# Redesigning a minibinder for an Aquiflexum lipocalin-like protein

The target is a lipocalin-like domain-containing protein from Aquiflexum.

Target sequence: MKKLLVPVLFLLLMFSCNQVDKNPEFNILGYWNLAELTNSWTNETVIGEELDFTERYIFNGDGTFIKTSTIAKGQGETAAIPDQALGLFELIPSDDSGYIFKVILTYDTNVHMAANCSEGNQEFMFITGDKKLTNMTSAACDGPVFVYTKK

Starting binder: DPMFAMLKFLRRLLQFLIDLLEAADGSSDEIIEMIRTRIRIVTRMIRTLFKRIRRRDGMTAEELDDYNNNN

A model of the two together, with the target as the first chain:
């Protein structure tokens, strides 16, 4: 039984590491879910269970991130995994009232998943004072405002 | 092609680990950190393999993404 699963599982065990985040004051690391979507035309907000797709950001301690999304999946795609994009992120402290960090994402794969108003590979978001991750950039091209919460 | 097969496997493993992280909500910090560490490692492996395939085959990122998204 020579499956690729066995070598990858073996490598995971070999690369196991005891690193822990050193900055507990605010910690972007981990798992963020799309919680709210506000239509820029109507100002209608869809929340929670009323969202008909899922989006996630995972931020890793080495500066990498993953975005996953089901927005492009049609109904009835039961076996397909969500779309995945990978890249690097950077946190920049913000001294604007209402925002504590600017988050810059640079996409390495599936660049079209970057929620921006350009054909570029970057996405810009903010950590607001209530510690939510917010993308308002798409609103400049009539896209929605996205709000993600950490869990 | 073993490189494309490995990339496909790693993408599925990554999704499994992300789903596992979600299911582990409320578990000990040690369990959550173990899952997060594995996500980080697999993410790096995918990024490295993506770059290697692009160099081997002379593909742009968009060309490789199109292949992966259709397989």
């Amino acid at each position: 039984m020579k499956k690729l699963l066995v070598p990858v599982l073996f490598l995971l065990l070999m690369f196991s590491c005891n690193q822990v985040d050193k900055n507990p004051e605010f910690n972007i690391l981990g798992y963020w879910n799309l919680a709210e979507l506000t239509n820029s035309w109507t100002n209608e907000t869809v929340i929670g269970e009323e969202l008909d797709f899922t989006e996630r950001y995972i931020f890793n301690g080495d500066g990498t991130f993953i975005k996953t999304s089901t927005i492009a999946k049609g109904q009835g795609e039961t076996a397909a995994i969500p779309d995945q994009a990978l890249g690097l992120f950077e946190l920049i402290p913000s001294d604007d009232s209402g925002y504590i960090f600017k988050v810059i994402l640079t996409y390495d794969t599936n660049v079209h998943m970057a929620a921006n108003c350009s054909e570029g590979n970057q996405e810009f978001m903010f950590i607001t004072g209530d510690k939510k991750l917010t993308n308002m950039t798409s609103a400049a091209c009539d896209g929605p405002v996205f709000v993600y919460t950490k869990k | 092609d073993p490189m494309f097969a490995m990339l496909k496997f790693l993408r599925r493993l990554l999704q499994f680990l992300i789903d596992l992280l979600e299911a582990a909500d409320g578990s000990s910090d040690e369990i959550i950190e173990m899952i997060r560490t594995r996500i980080r490692i697999v993410t790096r492996m995918i990024r490295t393999l993506f770059k290697r395939i692009r160099r081997r085959d002379g593909m742009t990122a968009e060309e490789l993404d199109d292949y992966n998204n259709n397989n």

Nothing here was measured: all structures and effects on binding are a model's predictions.

## L21->A

L21->A is predicted to weaken binding. On binder helix 1, L21 rests against target Y31, and alanine appears too short to reach the ring. Binder D19 also loses its salt bridge to target R56, although binder R12 picks up contact with target I81.

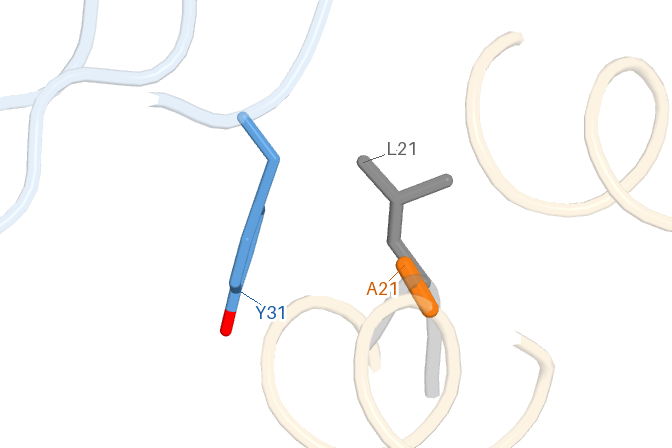
L21->A beside target Y31, with the old side chain in gray, the new one in orange and target residues in blue. Dashes in these pictures mark polar contacts in a single prediction; the discussion ignores those that don't recur across predictions.

## E33->R

With E33->R, the prediction is essentially unchanged. Neither side chain at this helix 2 position holds a steady contact with the target, which may be why reversing the charge is tolerated. The starting binder remains the incumbent, the best design so far.

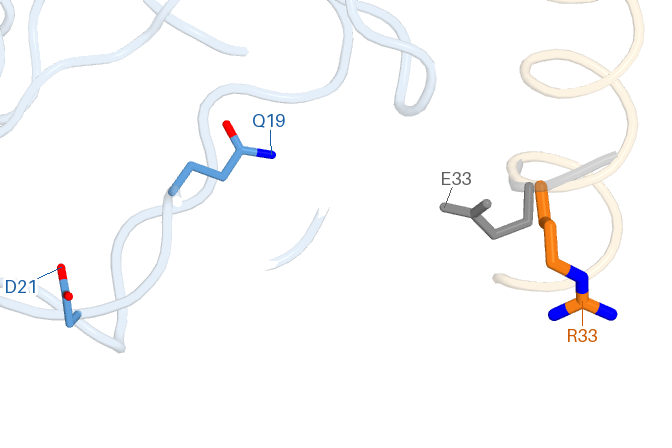
E33->R with target Q19 and D21.

## R38->Q and I39->K

Together, R38->Q and I39->K bring a large predicted loss. In the incumbent's helix 2, R38 has no stable target partner, while I39 grazes target I58, N60 and I66. The variant cannot be placed confidently. A charge near two isoleucines could be costly, but the substitutions are not tested separately.

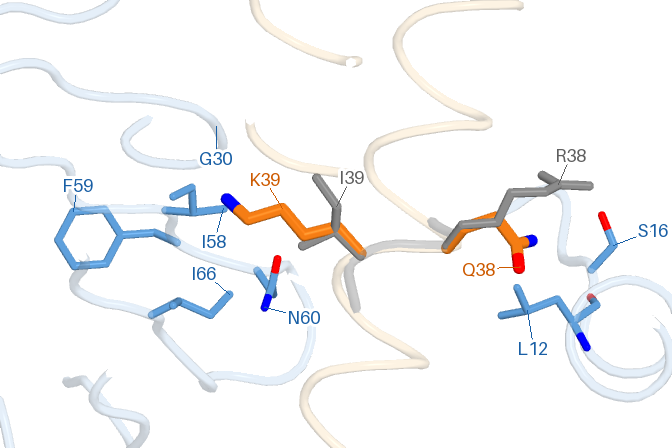
R38->Q and I39->K laid onto the incumbent's pose, near target I58, N60 and I66.

## R12->M and I18->W

The design with R12->M and I18->W comes out far behind in the prediction. On helix 1, R12 only brushes target I81, whereas I18 packs against target I58 on a strand. No reliable binding pose emerges. Tryptophan may be too bulky here, though the methionine could contribute.

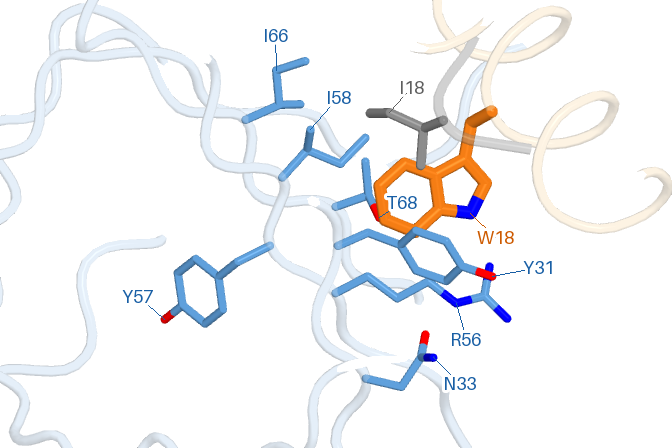
I18->W among target Y31, R56, I58 and I66.

## N69->L

N69->L is predicted to be harmful. The asparagine, on binder helix 3, hydrogen-bonds to N110 in a target loop. Leucine's side chain cannot make that bond and merely skims target D83 and H112, a likely reason for the loss.

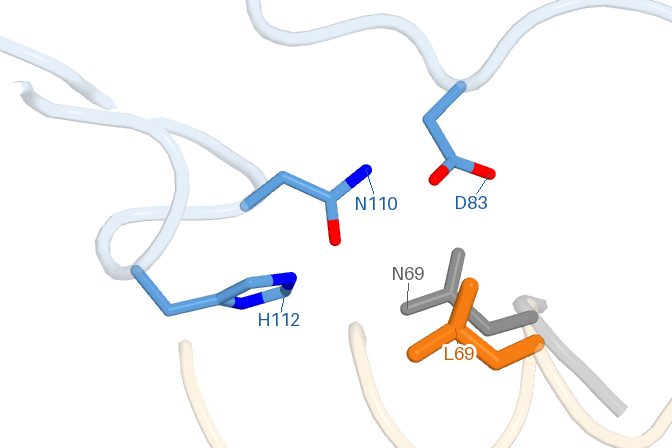
N69->L with target D83, N110 and H112.

## R11->K and R40->Y

Combining R11->K with R40->Y gives a predicted loss. On helix 1, K11 keeps the backbone hydrogen bond to target Q84. On helix 2, Y40 lies against target N60 and D62, as the arginine did. These preserved contacts do not explain the result, though removing a positive charge beside D62 might matter.

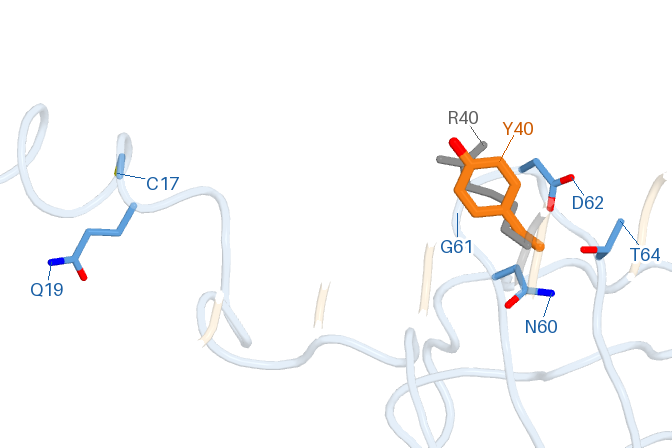
R40->Y near target N60, D62 and T64.

## I18->L

I18->L comes out behind in the prediction. Both isomers pack against target I58, so the contact alone offers no explanation. Isoleucine branches closer to the backbone, and that shape may fit this spot more snugly.

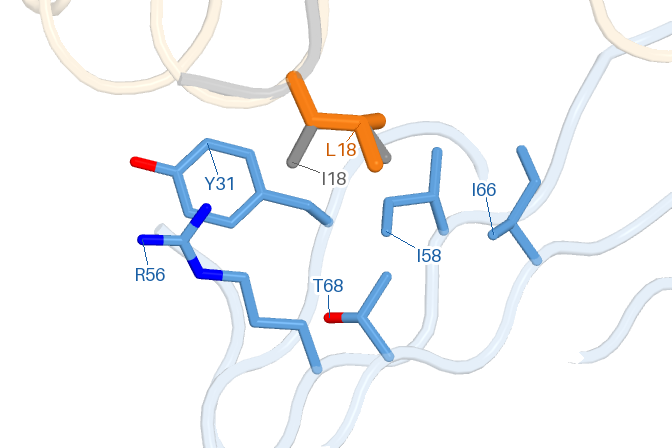
I18->L with target R56, I58 and I66.

## R38->K

R38->K is predicted to be harmless, with no clear benefit. The charge is preserved, and neither residue steadily engages the target from this helix 2 position. The incumbent stays.

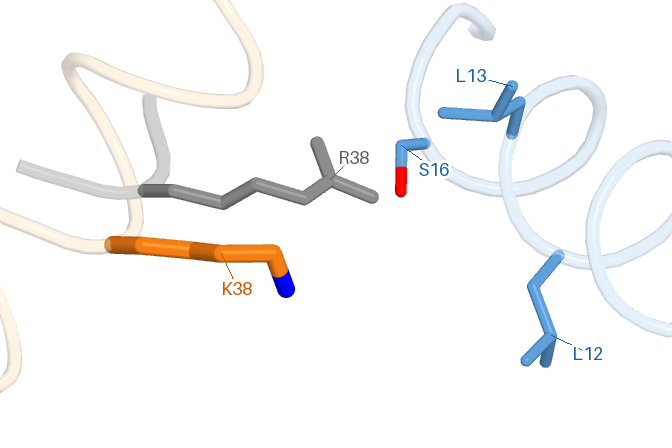
R38->K with target L12, L13 and S16.

## I39->N and I41->Y

I39->N with I41->Y is predicted to weaken binding sharply. Both sit on helix 2, where I39 lightly touches target I58, N60 and I66, and I41 has no lasting target contact. The variant's placement is uncertain. As with lysine, a polar residue at 39 accompanies a large loss, suggesting a need for hydrophobicity, but again a second substitution clouds the cause.

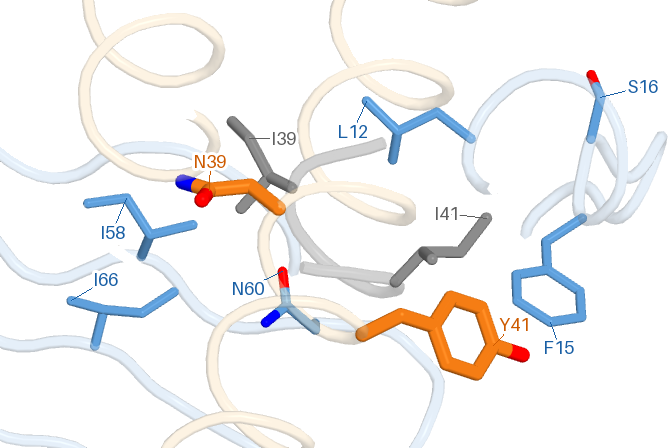
I39->N and I41->Y laid onto the incumbent's pose, with target F15, I58, N60 and I66.

## I18->F

For I18->F, the predicted loss is large. The isoleucine packs on target I58, but with phenylalanine the model finds no convincing pose. Alongside the leucine and tryptophan designs, this suggests a site sensitive to shape, with little room for a ring.

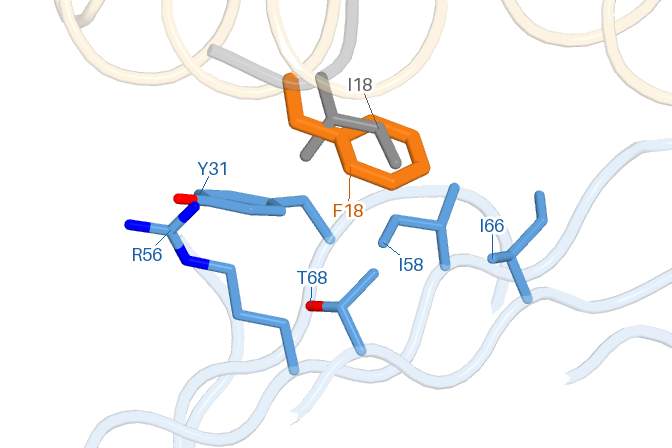
I18->F among target Y31, R56, I58 and I66.

## L13->I and N69->K

The pair L13->I and N69->K falls behind in the prediction. Position 13 on helix 1 has no steady target contact either way. K69 hydrogen-bonds to target H112 instead of N110. The new bond may be a poor replacement, though an effect of I13 within the binder cannot be excluded.

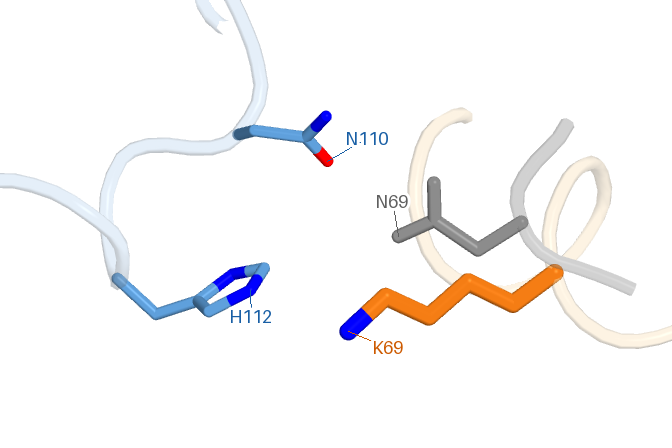
N69->K with target N110 and H112.

## R44->K and N69->Y

R44->K and N69->Y are jointly predicted to be harmful. On helix 2, K44 retains the salt bridge to target D62 and also packs against it, and binder R12 gains contact with target I81. Y69, however, has no stable target partner. All the replacements at 69 lose the bond to target N110, making that the likelier cause.

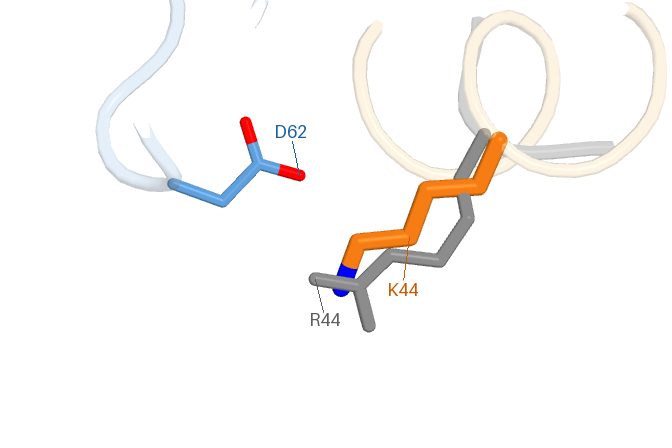
R44->K beside target D62.

## R36->M and R44->M

R36->M with R44->M comes out ahead in the prediction and becomes the incumbent. On helix 2, R36 only grazes target L29, G30 and N60, whereas M36 packs against target G30 and I58. A flexible, nonpolar side chain plausibly suits that patch better than a charged one.

M44 gives up the salt bridge to target D62 and makes no steady replacement contact, while binder R47 adds packing against target T64. The bridge thus seems dispensable in this combination, but neither methionine can be credited alone.

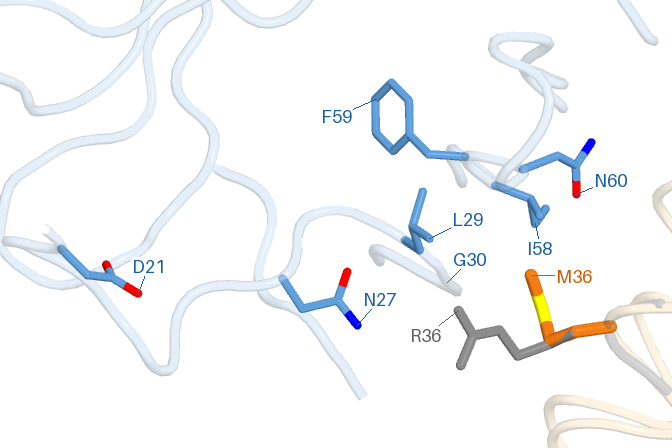
R36->M near target L29, G30, I58 and N60.

## R11->A and R12->K

Adding R11->A and R12->K leaves the prediction about level, so neither is kept. A11 loses the arginine's packing on target I81, while K12 packs there more than R12 did, perhaps compensating. The hydrogen bond from position 11 to target Q84 survives, as expected for a bond made through the backbone.

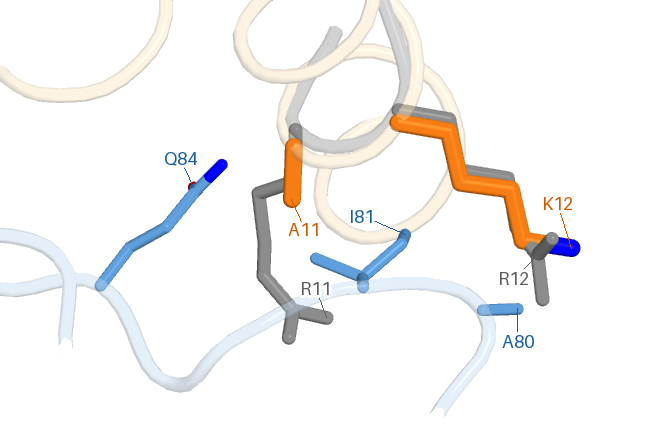
R11->A and R12->K with target A80, I81 and Q84.

## R47->L

R47->L is predicted to strengthen binding, and this design becomes the incumbent, retaining both methionines. On helix 2, R47 packs against target T64, L86 and L88 and forms a salt bridge with target D108. Leucine packs against just L86 and D108. A compact hydrophobic group beside L86 may be worth more than the salt bridge, since charged groups pay a price for shedding water.

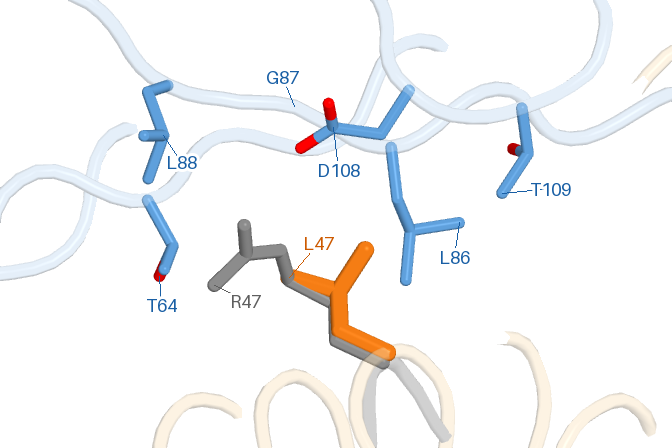
R47->L among target T64, L86, L88 and D108.

## T43->F

T43->F is predicted to be very harmful. Like threonine, phenylalanine packs from helix 2 against target T64, I66 and L86. Binder L21, M36 and N69 gain contacts with target I58, N60 and K73, respectively, while binder L47 loses target D108. The contacts do not readily explain so large a loss, but the ring may force the binder into a poorer fit. The substitution is dropped.

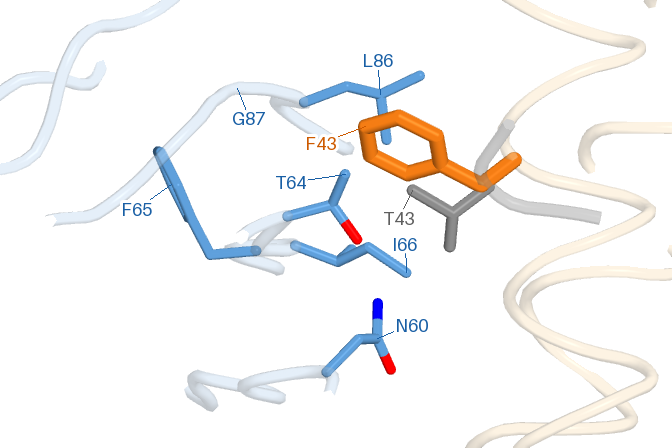
T43->F against target T64, I66 and L86.

## The resulting binder

The best design carries R36->M, R44->M and R47->L. It comes out ahead of the starting binder in the prediction, with a confidently modelled interface.

Final binder: DPMFAMLKFLRRLLQFLIDLLEAADGSSDEIIEMIMTRIRIVTMMILTLFKRIRRRDGMTAEELDDYNNNN

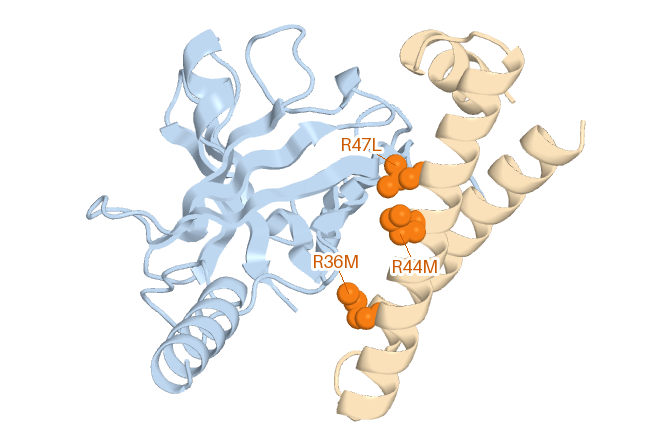
The whole final complex, with the target in pale blue, the binder in pale orange and side chains that differ from the start as orange spheres.

## What this target wants from a binder

The predictions favor closely fitted, mostly nonpolar side chains against the target's strands. On binder helix 1, that means isoleucine at 18 against target I58 and leucine at 21 reaching target Y31. On helix 2, it means a small residue like T43 over target T64, I66 and L86, and leucine at 47 beside target L86. Methionine at 36, against target G30 and I58, is favored together with M44. Binder L14, I46 and F50 also pack on target I66, L86 and T109, respectively, but were never varied.

Among polar contacts, the predictions favor keeping binder N69 bonded to target N110. Binder D19 and E22 pair with target R56, E22 also bonds to target Y31, and binder D65 bonds to the backbone of target N110, though these binder positions are untested. The starting salt bridges from binder 44 and 47 appear expendable.

The predictions argue against aromatic rings at binder 18 or 43, shortening 21 to alanine and replacing N69. Less certainly, they disfavor polar residues at 39 and the pairing of K11 with Y40.